# Side-chain swaps in a nanobody against a Bacteroidota type 11 methyltransferase

The target is methyltransferase type 11 from Bacteroidota.

Target sequence: MKTVEIFKTDVRDEKNACKIIKFLLAKYNNVYKINFDLEDEDNILRVEANRTEIKIRDIIQTVVGLGYRCERIK

Starting nanobody, numbered sequentially along the chain: QVQLQESGGGLVQAGDSLRLSCAASGRTAGRTPMGWFRQAPGKEREFVAGISRSGGTTHYADFVKGRFTISRDNVKNTVYLQMNSLKPEDTAVYYCAARLAGPDIKYPDEADYWGQGTQVTVSS

The predicted pose of the binder on its target:
Amino acid sequence: MKTVEIFKTDVRDEKNACKIIKFLLAKYNNVYKINFDLEDEDNILRVEANRTEIKIRDIIQTVVGLGYRCERIK
Amino acid sequence: QVQLQESGGGLVQAGDSLRLSCAASGRTAGRTPMGWFRQAPGKEREFVAGISRSGGTTHYADFVKGRFTISRDNVKNTVYLQMNSLKPEDTAVYYCAARLAGPDIKYPDEADYWGQGTQVTVSS
Repeated sequence: MKTVEIFKTDVRDEKNACKIIKFLLAKYNNVYKINFDLEDEDNILRVEANRTEIKIRDIIQTVVGLGYRCERIK
Repeated sequence: QVQLQESGGGLVQAGDSLRLSCAASGRTAGRTPMGWFRQAPGKEREFVAGISRSGGTTHYADFVKGRFTISRDNVKNTVYLQMNSLKPEDTAVYYCAARLAGPDIKYPDEADYWGQGTQVTVSS
């Protein structure tokens, strides 16, 4: 079963988005599919998982730890 | 997360028009690029039209050739497909699709959610 979570961020450019994606993929052993939608006014981070839990609080803490705002869109 | 419900399908004659609707509801409705796909018996599901979250950008399959128009009402979280000049080859089940956060949907594997489909049958 596929699940998807989206997060509002202040990530504004593709280079920083790419770095964050690479960091998150490495941290979670490549179990997620991750992309940004930087054309959205909320600079959306999208995380997709298949048959595994999305660790929402950990992802938020990680993105914040990298220097960005991050909050789950319910 | 997002639930999609299509309506407006039916049986019509060639040359007629139909308007399909897709109501989106759920936790993240309103954050969704959306699109229409169709599937005729024995064929793969194929893209028809897509629309951005805001409605400012639309895309159409080549076979549409100006006959169909996608639009959305973001107050109702509803997407429409106005289908004009219908032909027998437009006969298919039409599916609404949504993706949480871009890009716009152009391929079936880009969709996160699907409706159950609505049958459109065009007789000659």

All structures and binding effects here are computed, not measured, and reflect how a structure prediction model rates each interface.

## Trial 1: G102I

The swap replaces G102 in the binder's CDR3. The starting design, the first incumbent, cannot be placed reliably on the target, so its contacts are unknown. The predicted effect is negative. The variant's placement is also uncertain, leaving no structural explanation.

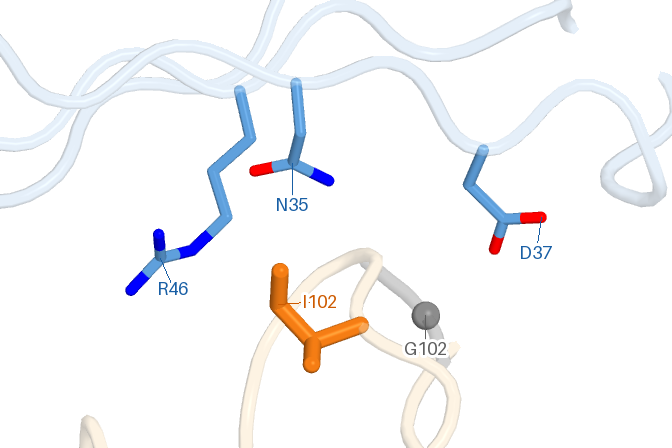
G102I near target N35, D37 and R46, with the old side chain in gray, the new one in orange and target residues in blue. The close-ups each come from a single predicted structure, whose polar contacts are dashed; the description keeps to bonds found in a majority of the models.

## Trial 2: D112N

This swap neutralizes a CDR3 aspartate with no established partner. The variant is expected to be a weaker binder. Its binding mode remains unresolved, but since the two side chains are similar in size, the lost charge may matter.

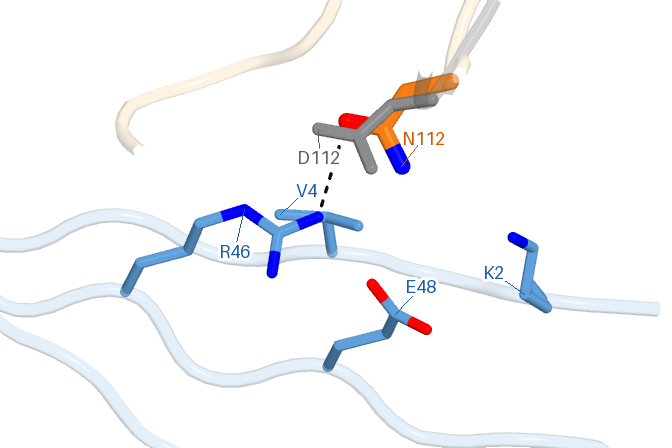
D112N with target K2, V4, R46 and E48.

## Trial 3: A101V

Valine replaces A101 in CDR3, whose contacts are likewise undefined. The swap is computed to be unfavorable. No dependable complex emerges, so crowding by the branched side chain is only a possibility.

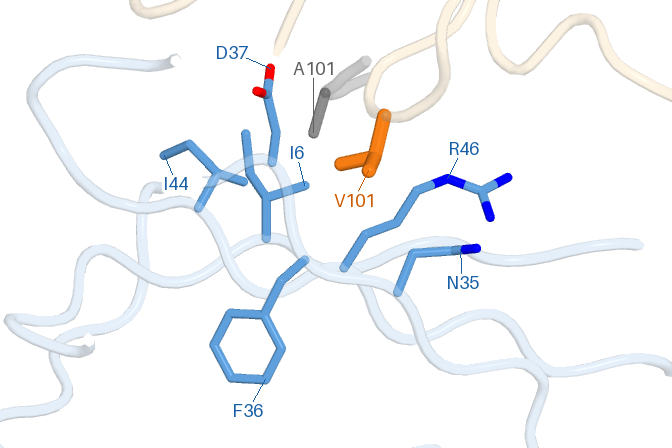
A101V among target I6, N35, F36, D37, I44 and R46.

## Trial 4: T28S and L100N

T28 in CDR1 loses a methyl group, and L100 in CDR3 becomes polar. Neither has known contacts. Together they have a negative predicted effect. The variant still lacks a credible position, and the two contributions cannot be separated.

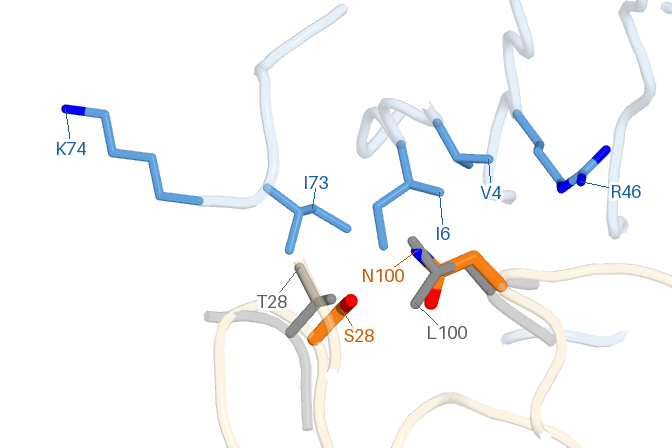
T28S and L100N with target V4, I6, R46, I73 and K74.

## Trial 5: R99H and D112E

Two charged CDR3 residues with unassigned partners change: R99 becomes a shorter, mostly neutral histidine, and D112 lengthens. A weaker binder is expected. The complex stays too uncertain to implicate either swap.

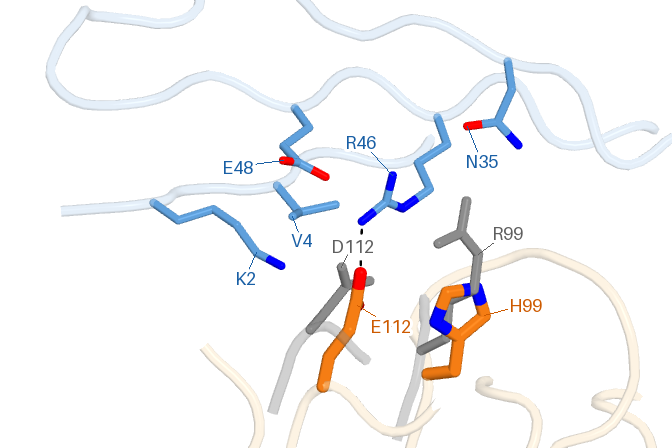
R99H and D112E with target K2, V4, N35, R46 and E48.

## Trial 6: R31K

Lysine keeps the positive charge of R31 in CDR1, which has no defined contacts. The swap is computed to be unfavorable. Lysine offers fewer hydrogen-bond donors, but no trustworthy structure shows whether that is the cause.

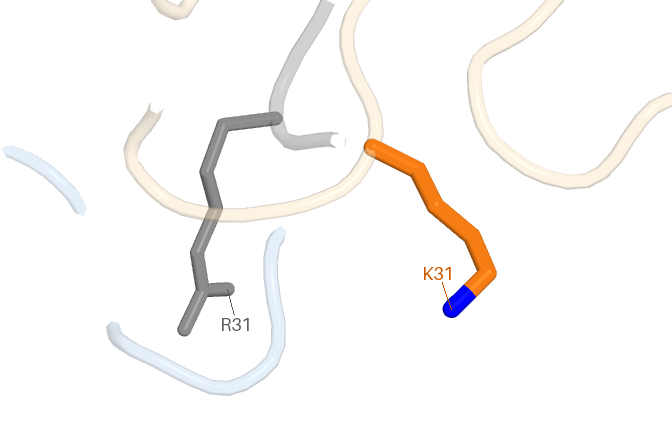
R31K, with the old binder laid onto the new pose and no target residue close enough to draw.

## Trial 7: L100I and A101P

These swaps add branching near the backbone and a rigid ring at adjacent CDR3 positions, both without known partners. Their predicted effect is negative. They may restrict the loop, though the placement is too doubtful to say. The starting design remains the incumbent.

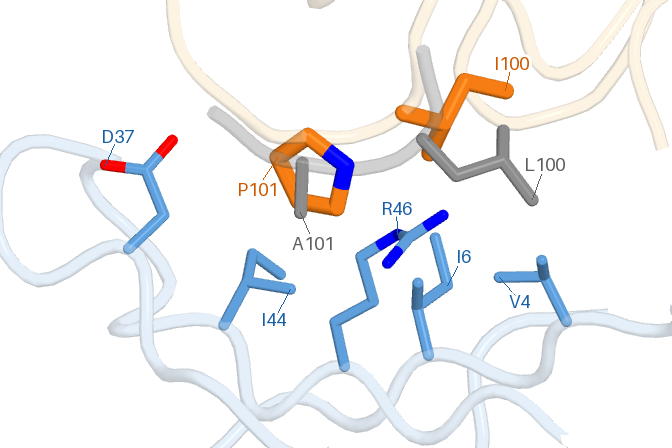
L100I and A101P with target V4, I6, D37, I44 and R46.

## Trial 8: T28R

A long, positive side chain replaces T28, whose place on the target is undetermined. The variant is expected to be a stronger binder and becomes the incumbent.

The nanobody now adopts a well-defined pose. R28 lies against target I6 and I44 and forms salt bridges with target D40 and D42. Arginine probably suits this site because its aliphatic stem can cover hydrophobic strand residues while its tip reaches the acidic loop.

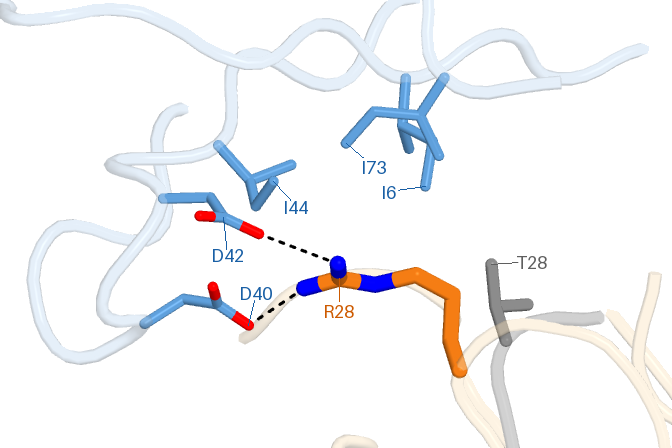
T28R with target I6, D40, D42, I44 and I73, the old binder laid onto the new pose.

## Trial 9: R31F and A101Y

Aromatic rings replace R31, which forms salt bridges with target D40, E41 and D42, and A101, which rests against target D37, I44 and R46. The predicted effect is strongly negative, and the defined pose disappears. Lost charge pairing, crowding at position 101 or both could be responsible.

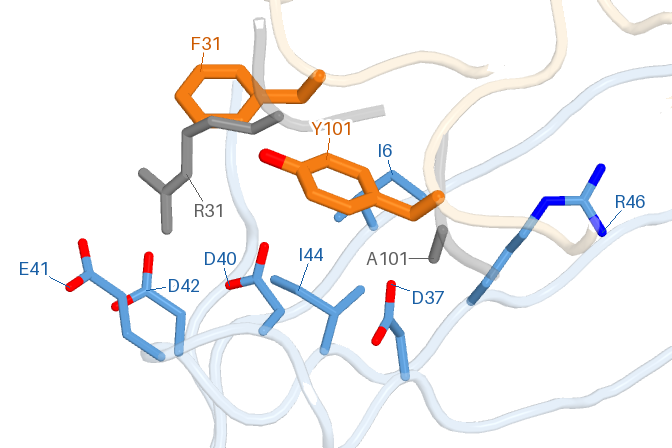
R31F and A101Y with target I6, D37, D40, E41, D42, I44 and R46.

## Trial 10: S54T

This swap adds a methyl group to S54 in CDR2, which has no consistent contact with the target. The predicted effect is neutral, and the incumbent stands. T54 finds no partner either, which probably explains the indifference. Elsewhere, binder A101 loses contact with target D37.

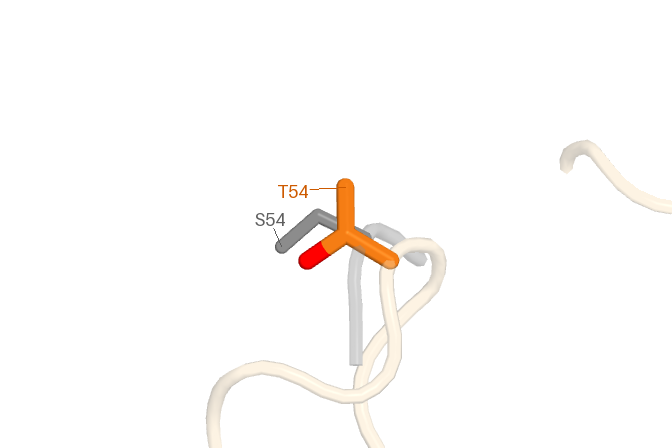
S54T, with no target residue close enough to draw.

## Trial 11: D109E

Glutamate lengthens D109 in CDR3, which only grazes target K2. The variant is expected to bind about as well as the incumbent and is not retained. E109 hydrogen-bonds to target K2 through its backbone, while binder A101 again leaves target D37. A backbone bond needs no particular side chain, so the extra length seems to offer little.

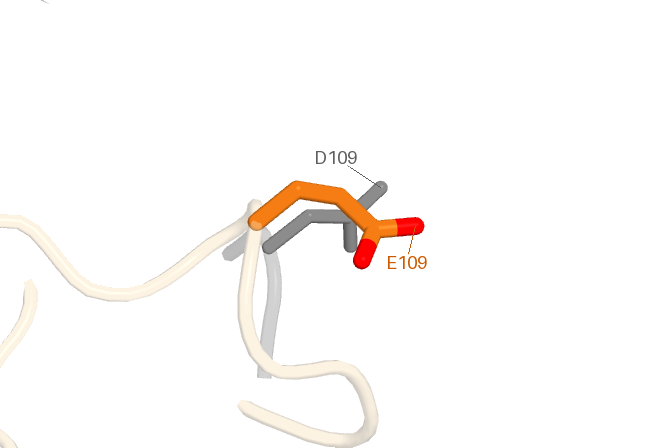
D109E, with no target residue near enough to be shown.

## Trial 12: G102H

Histidine replaces G102, whose backbone hydrogen-bonds to target N35 and D37. The swap is computed to be highly unfavorable, and the binder can no longer be placed reliably. Isoleucine also fares worse here, suggesting that this close backbone approach needs glycine's small size or flexibility.

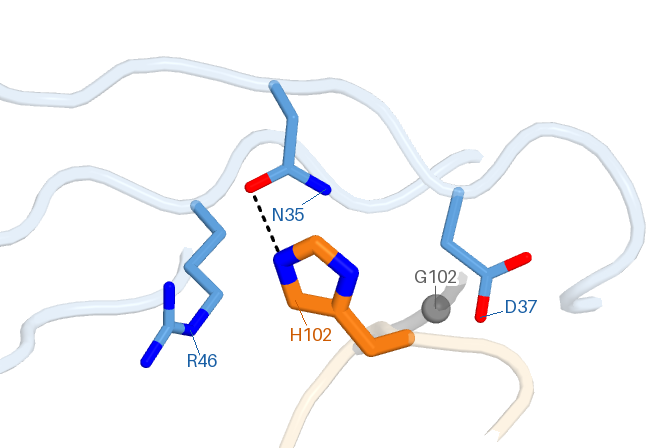
G102H beside target N35, D37 and R46.

## Trial 13: P33A and G56R

P33 in CDR1 becomes alanine, and G56 in CDR2 becomes arginine. Neither original residue contacts the target consistently. The predicted effect is positive, and both swaps enter the incumbent.

A33 remains out of contact, but R56 forms a salt bridge with target E39 and a hydrogen bond to its backbone. The pose shifts: binder R28 trades its salt bridges with target D40 and D42 for contacts with target K74 and the backbone of V4. Binder R31 gains target I6, and binder A101 loses target D37. The new charge pair is a plausible cause, although removing the proline could also contribute.

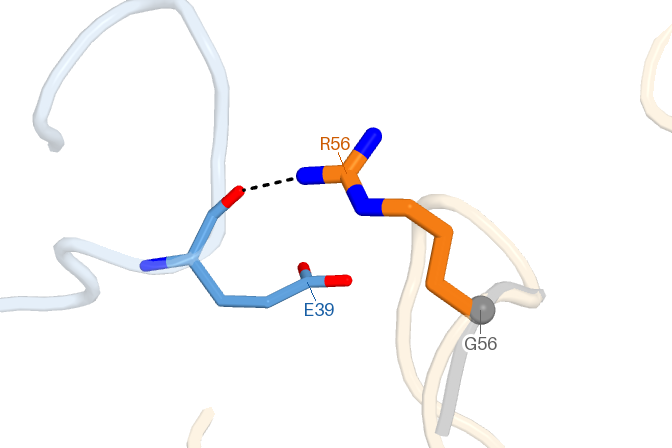
G56R with target E39, the old binder laid onto the new pose.

## Trial 14: A101G

The swap removes the methyl group of A101, which now sits against target I6 and I44. The variant is expected to be a much stronger binder and becomes the incumbent.

G101 only brushes target I6, N35, D37, I44 and R46, while binder T57 gains a hydrogen bond to target E39. Glycine may let CDR3 settle against the strands with less strain, which would fit the earlier setbacks of variants carrying valine, proline or tyrosine here.

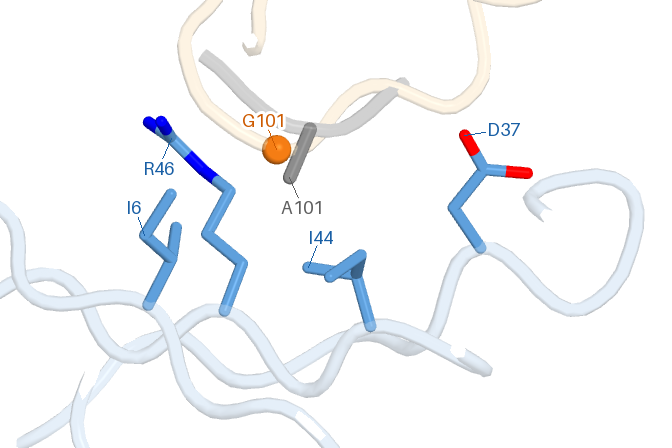
A101G with target I6, D37, I44 and R46.

## Trial 15: S52R and G101N

Arginine replaces S52 in CDR2, a hydrogen-bond partner of target E39, and asparagine replaces the lightly contacting G101. The pair is computed to be very unfavorable.

R52 makes no lasting contact. N101 hydrogen-bonds to target D37 and D40, bonds through its backbone to N35, and presses against D37 and I44. Binder R31 gains a salt bridge to target D40, and binder D112 meets target V4. However, binder R28 and R31 both leave target I73, and R28 also leaves K74 and nears the positive target R72. The lost serine bond and rearranged CDR1 may outweigh the gains, but neither swap is isolated.

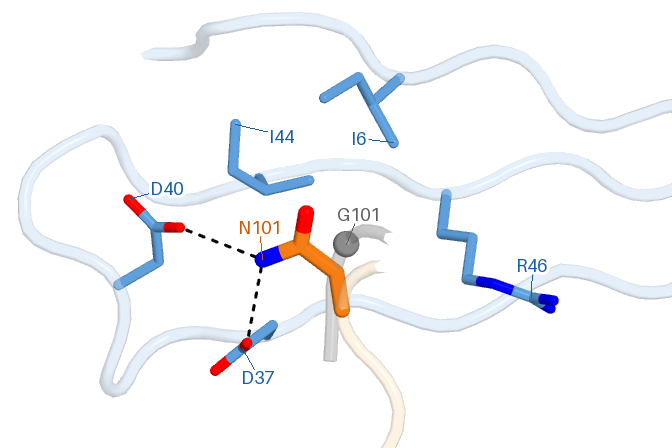
G101N with target I6, D37, D40, I44 and R46.

## Trial 16: G101H

Histidine alone replaces G101, which skims the target strands. A much weaker binder is expected.

H101 lies against target I6, D40 and I44, hydrogen-bonds to D37 and bonds through its backbone to N35. The pose shifts, and binder R28 loses its salt bridge to target E5 and its bonds to the V4 and I73 backbones. Binder R27, R28 and R31 find new partners in target K74, D42 and D40, respectively. Bulk at position 101 apparently gains local contacts at the cost of a better overall fit.

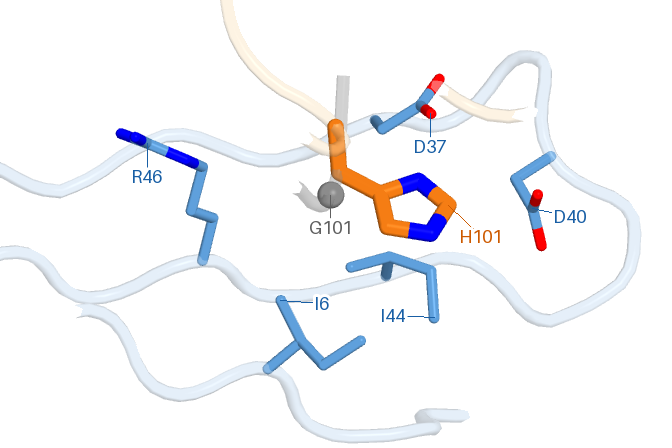
G101H with target I6, D37, D40, I44 and R46.

## Trial 17: R28F and D112M

Both swaps exchange charge for hydrophobicity. R28 bonds to the backbones of target V4 and I73, pairs with E5, and lies along I6, I73 and K74. D112 forms salt bridges with target K2 and R46, close to the similarly charged E48.

The predicted effect is strongly negative, and no reliable pose remains. Neither replacement can reproduce those polar interactions, so either loss could explain the result.

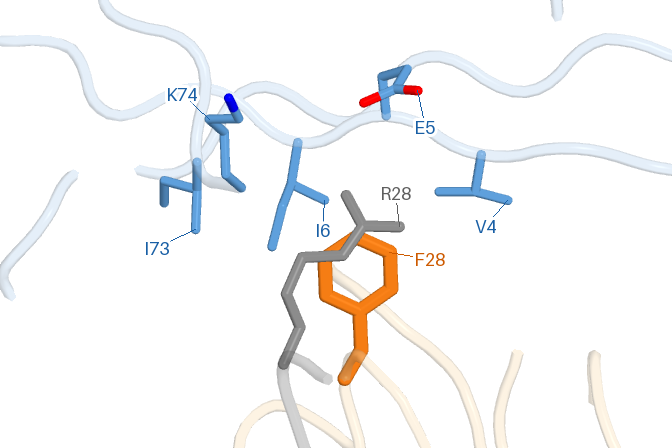
R28F with target V4, E5, I6, I73 and K74.

## Trial 18: R53G and G101Y

Glycine replaces R53 in CDR2, which rests on target D40 and forms salt bridges with D40 and E41. Tyrosine replaces G101, which touches the strands only lightly. The combination is computed to be highly unfavorable, and the binder's position becomes uncertain. Lost charge pairing and added bulk are both plausible causes.

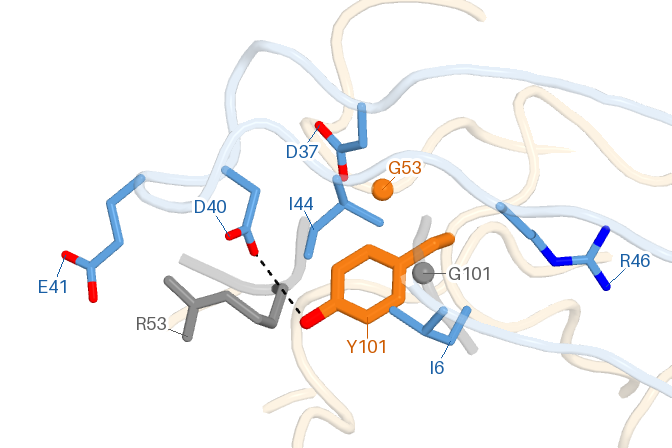
R53G and G101Y with target I6, D37, D40, E41, I44 and R46.

## The final design and what the target favors

The best design overall comes from trial 14 and carries T28R, P33A, G56R and A101G. It has a confidently modelled interface and is expected to be a much stronger binder than the starting nanobody.

Final sequence: QVQLQESGGGLVQAGDSLRLSCAASGRRAGRTAMGWFRQAPGKEREFVAGISRSGRTTHYADFVKGRFTISRDNVKNTVYLQMNSLKPEDTAVYYCAARLGGPDIKYPDEADYWGQGTQVTVSS

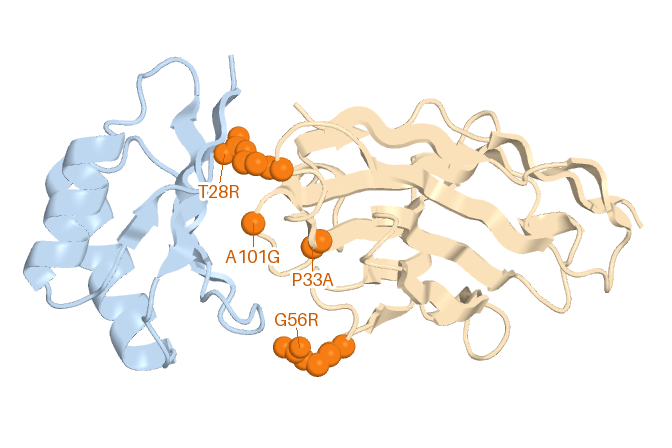
The whole final complex, with the target in pale blue, the binder in pale orange and side chains that differ from the start as orange spheres.

The predictions favor arginines around the target's acidic loop: binder R31 pairs with target D42, R53 with D40 and E41, and R56 with E39. The small hydroxyl side chains of binder S52, S54 and T57 also hydrogen-bond to target E39. At binder position 28, arginine's long stem and polar tip suit the mixed surface of target V4, E5, I6, I73 and K74.

Along the target strands, the favored CDR3 has glycine at 101 and 102. Beside them, binder L100 covers target V4 and I6, R99 hydrogen-bonds to target N35, and P103 rests on target D37. A short acidic side chain at binder position 112 meets target K2 and R46.

The predictions argue most clearly against larger residues at binder positions 101 and 102, even where they add contacts. They also disfavor neutralizing D112 or exchanging R31 for lysine. Removing the charge of R28 or R53, or enlarging S52, appears risky, although those swaps are tested only alongside others.